Engineer: A phenylalanine on the target's sheet lies against several binder side chains at once. The target is an ABM domain-containing protein from Hyphomonadaceae.

Target sequence: MTSTLSRFLALGAFAAFTATSCAQTESDTAIYMLNTLPISEQAIDDFLPVMQNNAQNSREEEGNITFEVFMNEDGSSTIYLFEEWESAEALEEHMETPHLQAVAAVVGDAFVEGQRETSLRLNRLTDDTPPAPVSTPGRNAKCSGHFRCEA

Starting minibinder, 78 residues: MPEEIVEEIKEKFGLSEDADISYDPERNVFILELKSSIISQEKLLRIISRFPAIKDYLRRRGFSRRAQRMRSARRLLQ

How do they meet?

Analyst: All the structures and binding effects here are predicted by computation, and none is measured. That phenylalanine is target F70, touched by binder L34, I39, L44, M70 and S72. The binder's second helix lies across target Y32, L34, Y80, F82 and L122, and the loop before it forms backbone hydrogen bonds with target M71 and E73. Each candidate is made from the reference, the best design so far, and compared with it.

Engineer: Binder M70 rests against target F70 and F82. What does M70N do?

Analyst: It ranks far worse, and the binder has no reliable placement on the target. Methionine is flexible and nonpolar, which suits two aromatic rings. The shorter, polar asparagine probably cannot cover them.

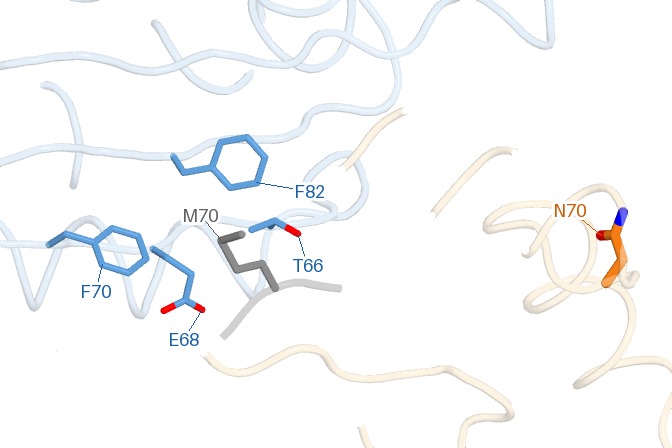
M70N is overlaid on the earlier pose beside target T66, E68, F70 and F82, with the old side chain gray, the new one orange and target residues blue. Throughout, dashed lines are the polar contacts of just the one model drawn; some don't hold up in repeat predictions, and the text doesn't count them.

Engineer: Binder S72 touches target F70 and hydrogen bonds to target E68 through both backbone and side chain. How does S72W fare?

Analyst: It underperforms in silico. The tryptophan contacts target E68, F70 and F82, but the binder shifts. Its M70 leaves target F70, its R65 leaves target I65, and its R66 loses a hydrogen bond to target N64. The large ring seems to fit only by displacing its neighbours.

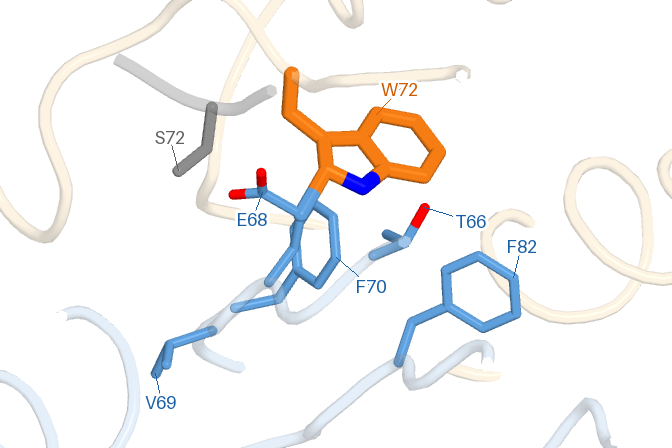
S72W is shown with target T66, E68, V69, F70 and F82.

Engineer: The binder's own L34, in its second strand, also leans on target F70. What about L34Y?

Analyst: That is expected to be a much weaker binder, and no dependable pose emerges. A rigid ring with a hydroxyl may be too large or too polar for the leucine's place.

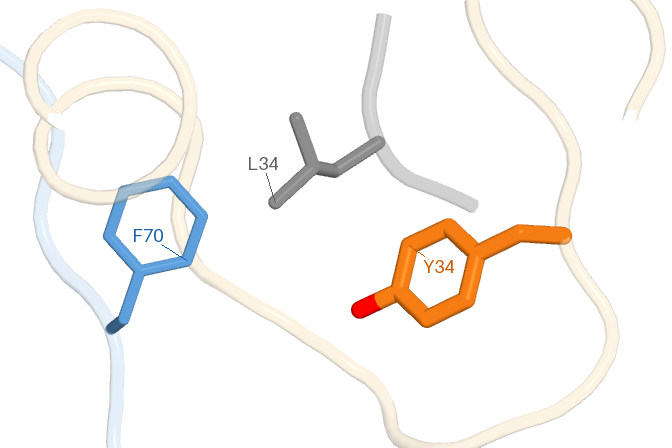
Binder L34Y is overlaid on the earlier pose beside target F70.

Engineer: Binder K43, in the second helix, only grazes target E73. What happens with K43F?

Analyst: The replacement is predicted to be strongly deleterious, leaving the binding mode unresolved. Removing a positive charge near a glutamate may contribute, though so light a contact hardly explains so large a drop.

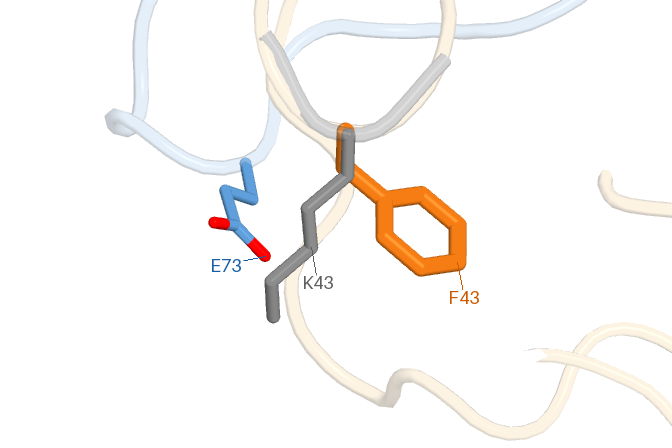
K43F is overlaid on the earlier pose near target E73.

Engineer: And K43E+L77R? Binder K43 brushes target E73, while binder L77, in the tail, has no stable partner.

Analyst: The pair ranks far worse and cannot be placed with confidence. A glutamate at 43 could repel target E73, but that effect cannot be separated from the change in the tail.

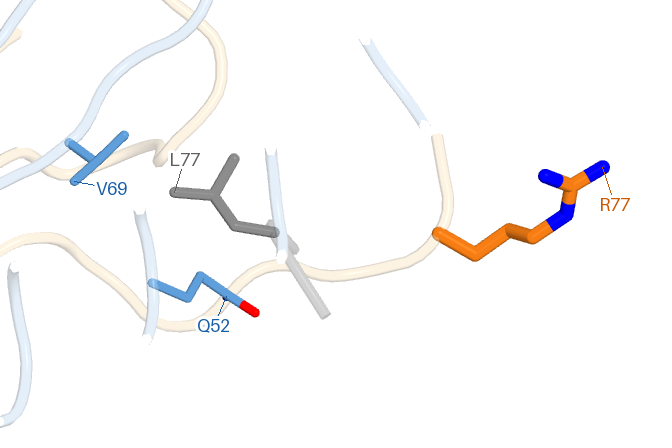
L77R is overlaid on the earlier pose near target Q52 and V69.

Engineer: Binder R71, in the third strand, scarcely reaches target E68, and L77 has no lasting contact. How does R71F+L77F compare?

Analyst: It underperforms by a wide margin in silico, with an uncertain pose. Neither original residue does much at the interface, so the contacts leave this unexplained, and either replacement could be responsible.

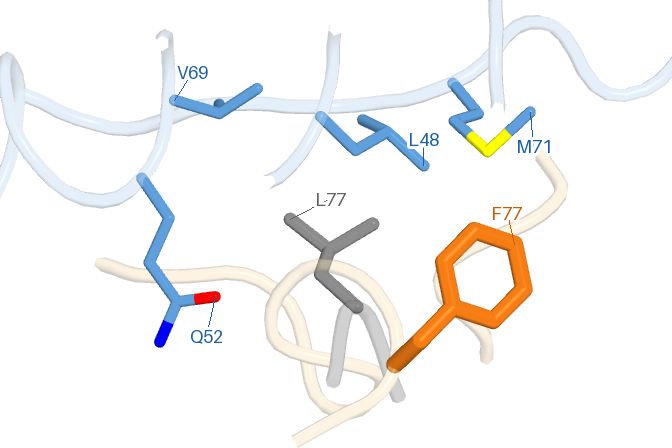
L77F is shown with target L48, Q52, V69 and M71.

Engineer: Binder S40 sits in a loop against target E73, and L44 in the second helix against target F70 and Y80. What does S40G+L44Y give?

Analyst: It is predicted to impair binding severely, and no trustworthy arrangement results. Glycine may loosen the loop, or tyrosine may crowd the target's rings. This candidate cannot distinguish the two.

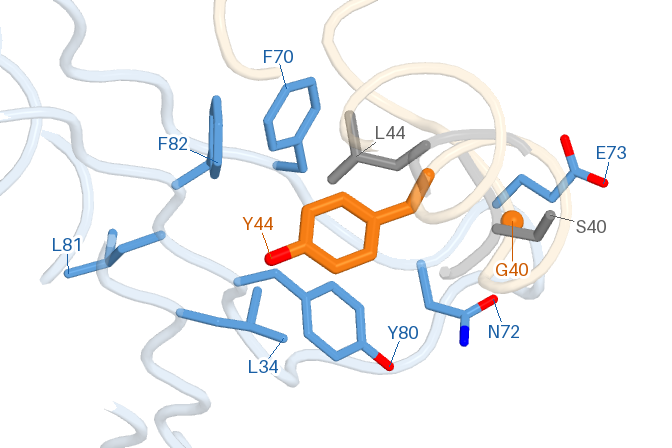
S40G+L44Y is shown with target L34, F70, N72, E73, Y80, L81 and F82.

Engineer: What about L44W alone, at that same contact with target F70 and Y80?

Analyst: It ranks far worse, again without a settled pose. Both candidates with an aromatic residue at 44 fare badly, which suggests a space that fits leucine but not a bulky ring.

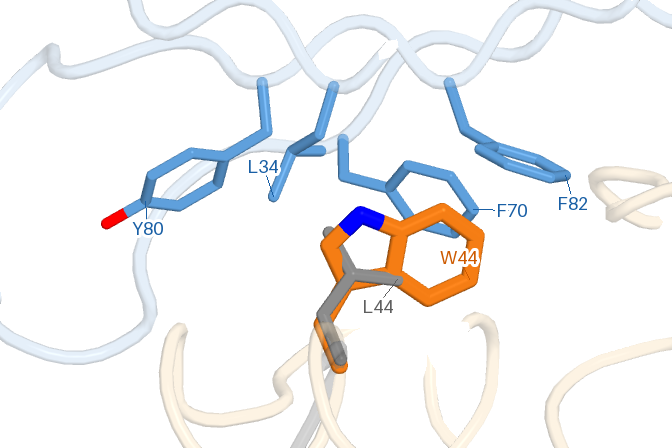
L44W is overlaid on the earlier pose among target L34, F70, Y80 and F82.

Engineer: Binder R65, in a loop, touches target I65 and hydrogen bonds to target T29 and the backbone of E26 and E86. Binder M70 covers target F70 and F82. How does R65I+M70I do?

Analyst: A much weaker binder is expected, and its position is unclear. Isoleucine offers neither arginine's hydrogen bonding nor methionine's flexibility, so both replacements are plausible causes.

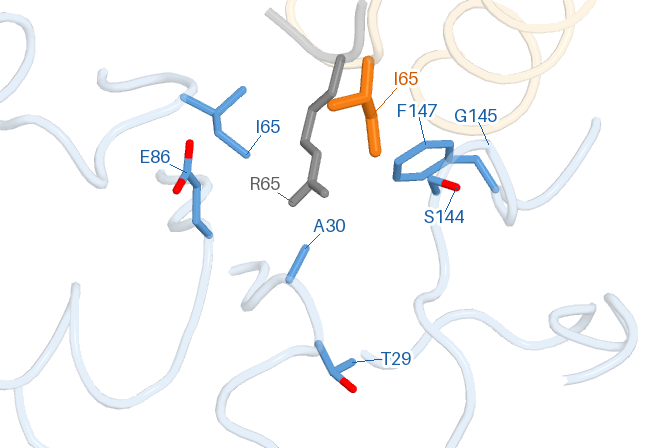
Binder R65I is shown with target T29, A30, I65, E86, S144, G145 and F147.

Engineer: Binder L45, in the second helix, meets target L34. What is the effect of L45M?

Analyst: It is predicted to be strongly deleterious, with no reliable model of the complex. Leucine's branched shape may matter, but the contacts do not explain such a loss from a conservative replacement.

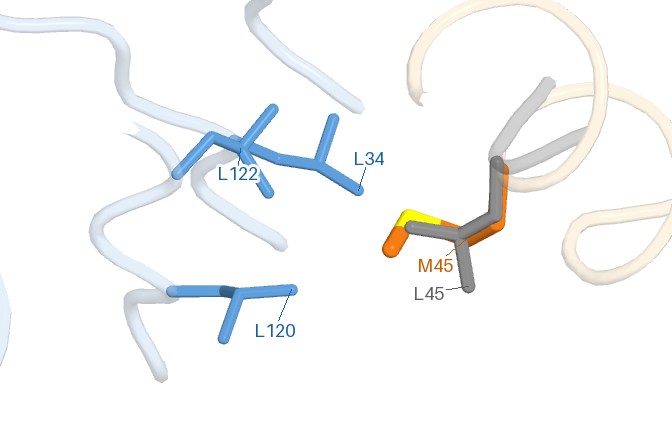
L45M is overlaid on the earlier pose near target L34, L120 and L122.

Engineer: And R65V by itself, where the binder's arginine reaches target E26, T29, I65 and E86?

Analyst: It ranks far worse and finds no convincing pose, so changing this arginine alone is enough for a large loss. Valine is short and nonpolar, and the missing hydrogen bonds are the likely cost.

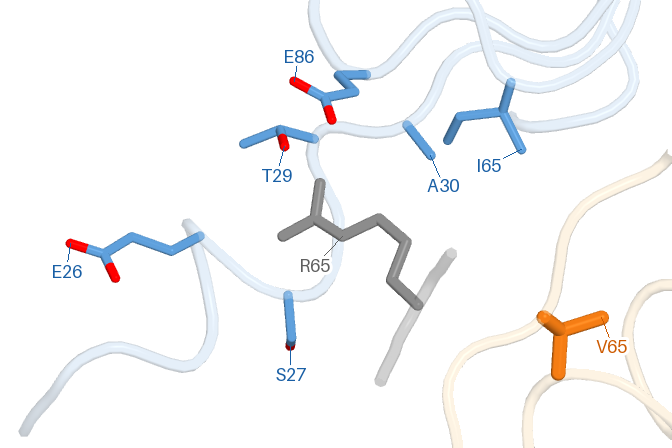
R65V is overlaid on the earlier pose with target E26, S27, T29, A30, I65 and E86.

Engineer: Binder Q41 begins the second helix, against target Y80. What does Q41W do?

Analyst: It underperforms heavily in silico, and the pose is too doubtful for new contacts to be read. Tryptophan may simply be too bulky here, even with an aromatic neighbour available.

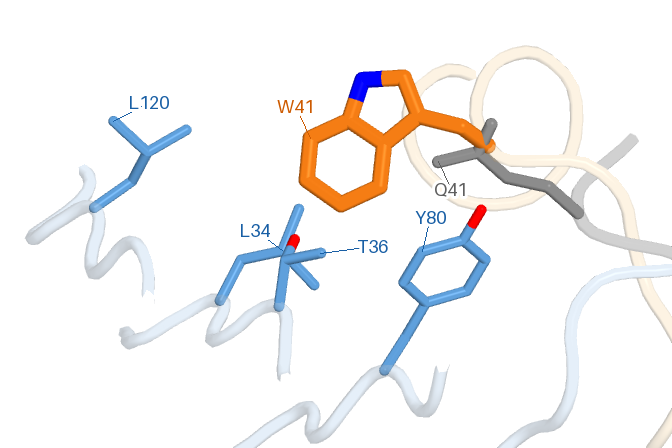
Q41W is shown with target L34, T36, Y80 and L120.

Engineer: Back at binder S72, which bonds to target E68 and touches F70, what about S72G?

Analyst: It is predicted to be neutral, so the reference stays. Glycine keeps the backbone hydrogen bond to target E68, while the serine's other contacts go, as does the packing of binder R65 on target I65. The hydroxyl therefore looks dispensable.

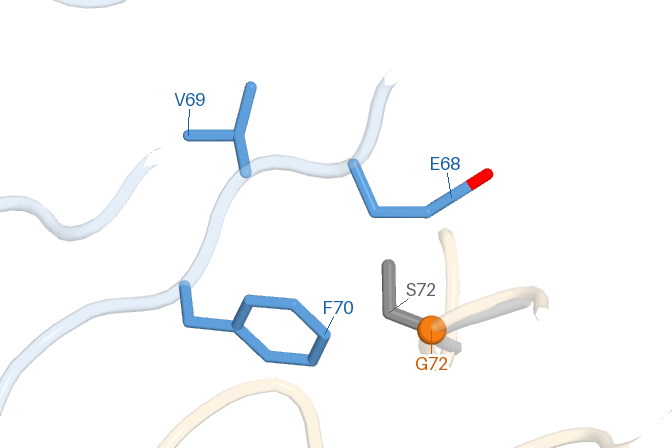
S72G is shown with target E68, V69 and F70.

Engineer: How does K43R fare, given the binder lysine's faint contact with target E73?

Analyst: It outperforms the starting design in silico and becomes the reference. R43 forms a salt bridge with target E73. Elsewhere, binder K55 gains packing on target E84, and binder R65 loses its contact with target I65. Arginine's longer reach and broad charged tip probably engage the glutamate more easily, which fits the poor showing of the candidates with phenylalanine or glutamate here.

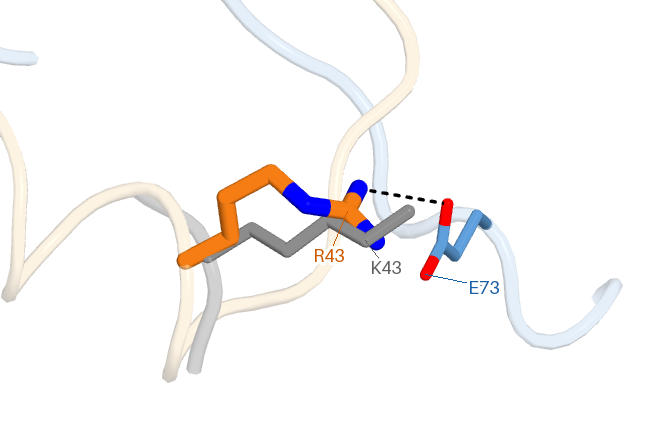
K43R is shown with target E73.

Engineer: In this reference, binder loop residue R66 lies against target E86, forms a salt bridge with it, and hydrogen bonds to the backbone of target E62 and N64. What happens with R66W?

Analyst: It is predicted to impair binding greatly, and the binder's placement becomes uncertain. Tryptophan has no charge and only one side-chain hydrogen bond donor, so it probably cannot sustain that polar network.

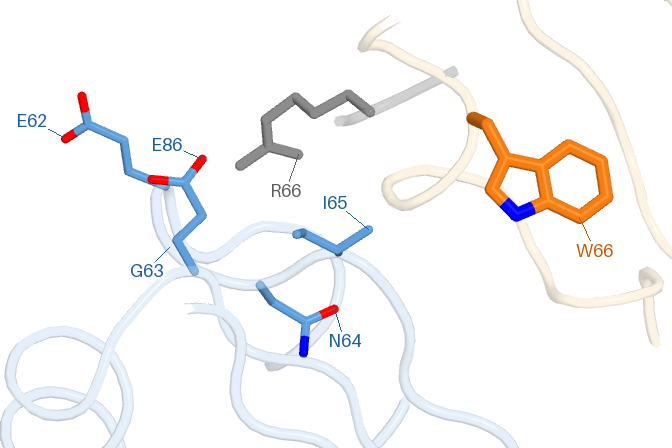
R66W is overlaid on the earlier pose with target E62, G63, N64, I65 and E86.

Engineer: Binder P52, in the second helix, touches target Y32 and R124. What does P52F do?

Analyst: It is expected to be a stronger binder, and P52F joins K43R in the reference. F52 nestles among target Y32, F82, L122 and F147. Binder R65 gains contacts with target A30 and I65, and binder L77 with target L48. In exchange, binder Q41 loses a hydrogen bond to target T36, and binder L44 and K55 lose packing on target L34 and E84, respectively. The ring likely fills a hydrophobic patch beyond proline's reach, and removing proline may also steady the helix.

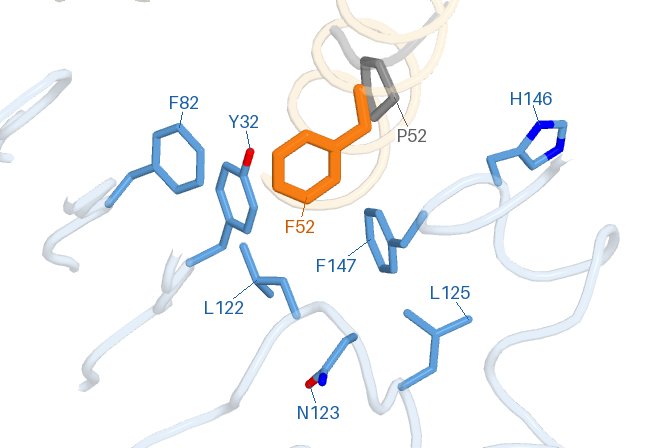
P52F is shown with target Y32, F82, L122, N123, L125, H146 and F147.

Engineer: Binder S49, in the same helix, now rests on target F147. Binder R65 touches target A30 and I65 and forms a salt bridge with E86. How about S49E+R65I?

Analyst: It ranks far worse. The pose moves, with E49 against target P131 and the new isoleucine lacking a stable partner. Binder F52 trades target F82 for L125, and binder R66 loses its bonds to target E62 and N64, although binder R69 gains a backbone hydrogen bond to target E68. Given R65V, losing the arginine is a likely cause, but the share due to S49E is unknown.

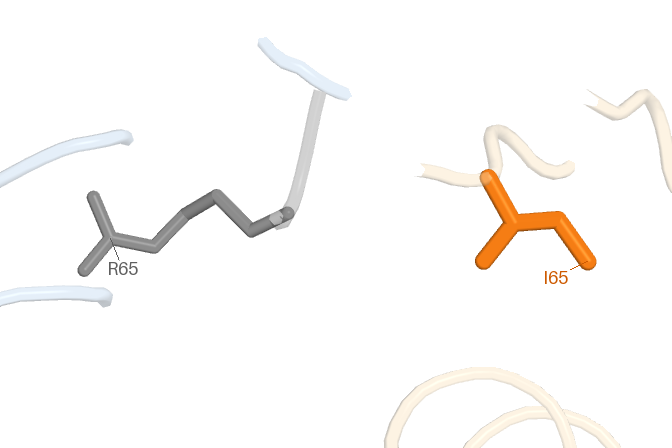
R65I is shown with the old binder overlaid on the new pose and no target residue near enough to draw.

Engineer: Binder F51, in the second helix, lies against target F82 and E84. Binder S72 bonds to target E68 and touches both it and F70. What does F51Y+S72A give?

Analyst: The pair is predicted to be beneficial, and both replacements are carried forward. Y51 keeps the ring's packing and adds hydrogen bonds to target T66 and E84. A72 keeps the backbone bond and packing, losing only the hydroxyl's bond. Binder R60 gains a salt bridge with target D127, though binder D56 also brings a like charge near that aspartate. The tyrosine's bonds are a plausible source of the gain, but neither replacement appears alone, so neither can take the credit.

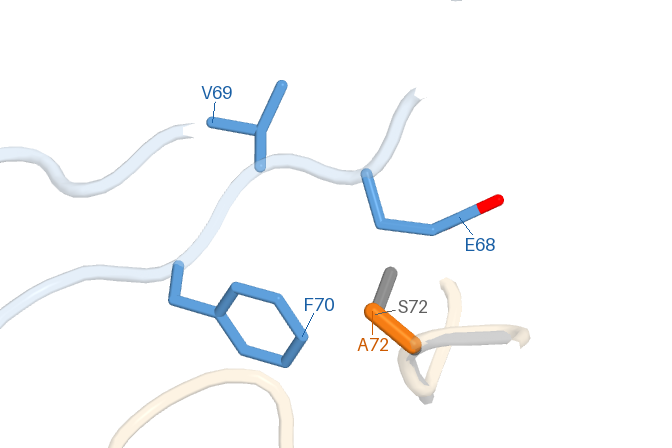
S72A is shown with target E68, V69 and F70.

Engineer: Which design is best overall?

Analyst: The one carrying K43R+F51Y+P52F+S72A. It ranks far better than the start, and its interface is predicted with confidence.

Final sequence: MPEEIVEEIKEKFGLSEDADISYDPERNVFILELKSSIISQERLLRIISRYFAIKDYLRRRGFSRRAQRMRAARRLLQ

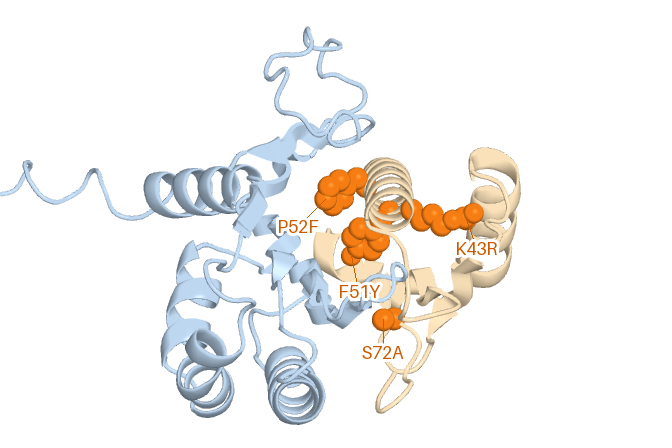
The whole final complex is shown with the target pale blue, the binder pale orange and the side chains that differ from the start as orange spheres.

Engineer: What does this target want from a binder?

Analyst: The predictions favor a closely fitted nonpolar core over target L34, F70, Y80 and F82, with leucines at binder 34, 44 and 45 and methionine at 70. Aromatic rings suit two binder positions: phenylalanine at 52, reaching target Y32, F82, L122 and F147, and probably tyrosine at 51, where the hydroxyl finds target T66 and E84. Binder 72 is best kept small, with its backbone bonded to target E68.

Around that core, they favor arginine at binder 43, near target E73, although that salt bridge is not among the final design's contacts. They also favor arginines at binder 65 and 66, which bond to the target's loops around T29, E62 and E86. They argue against replacing those arginines with hydrophobic residues, putting a short polar side chain at 70, using methionine at 45, or adding large rings at 34, 41, 44 or 72, however aromatic the target surface beside them.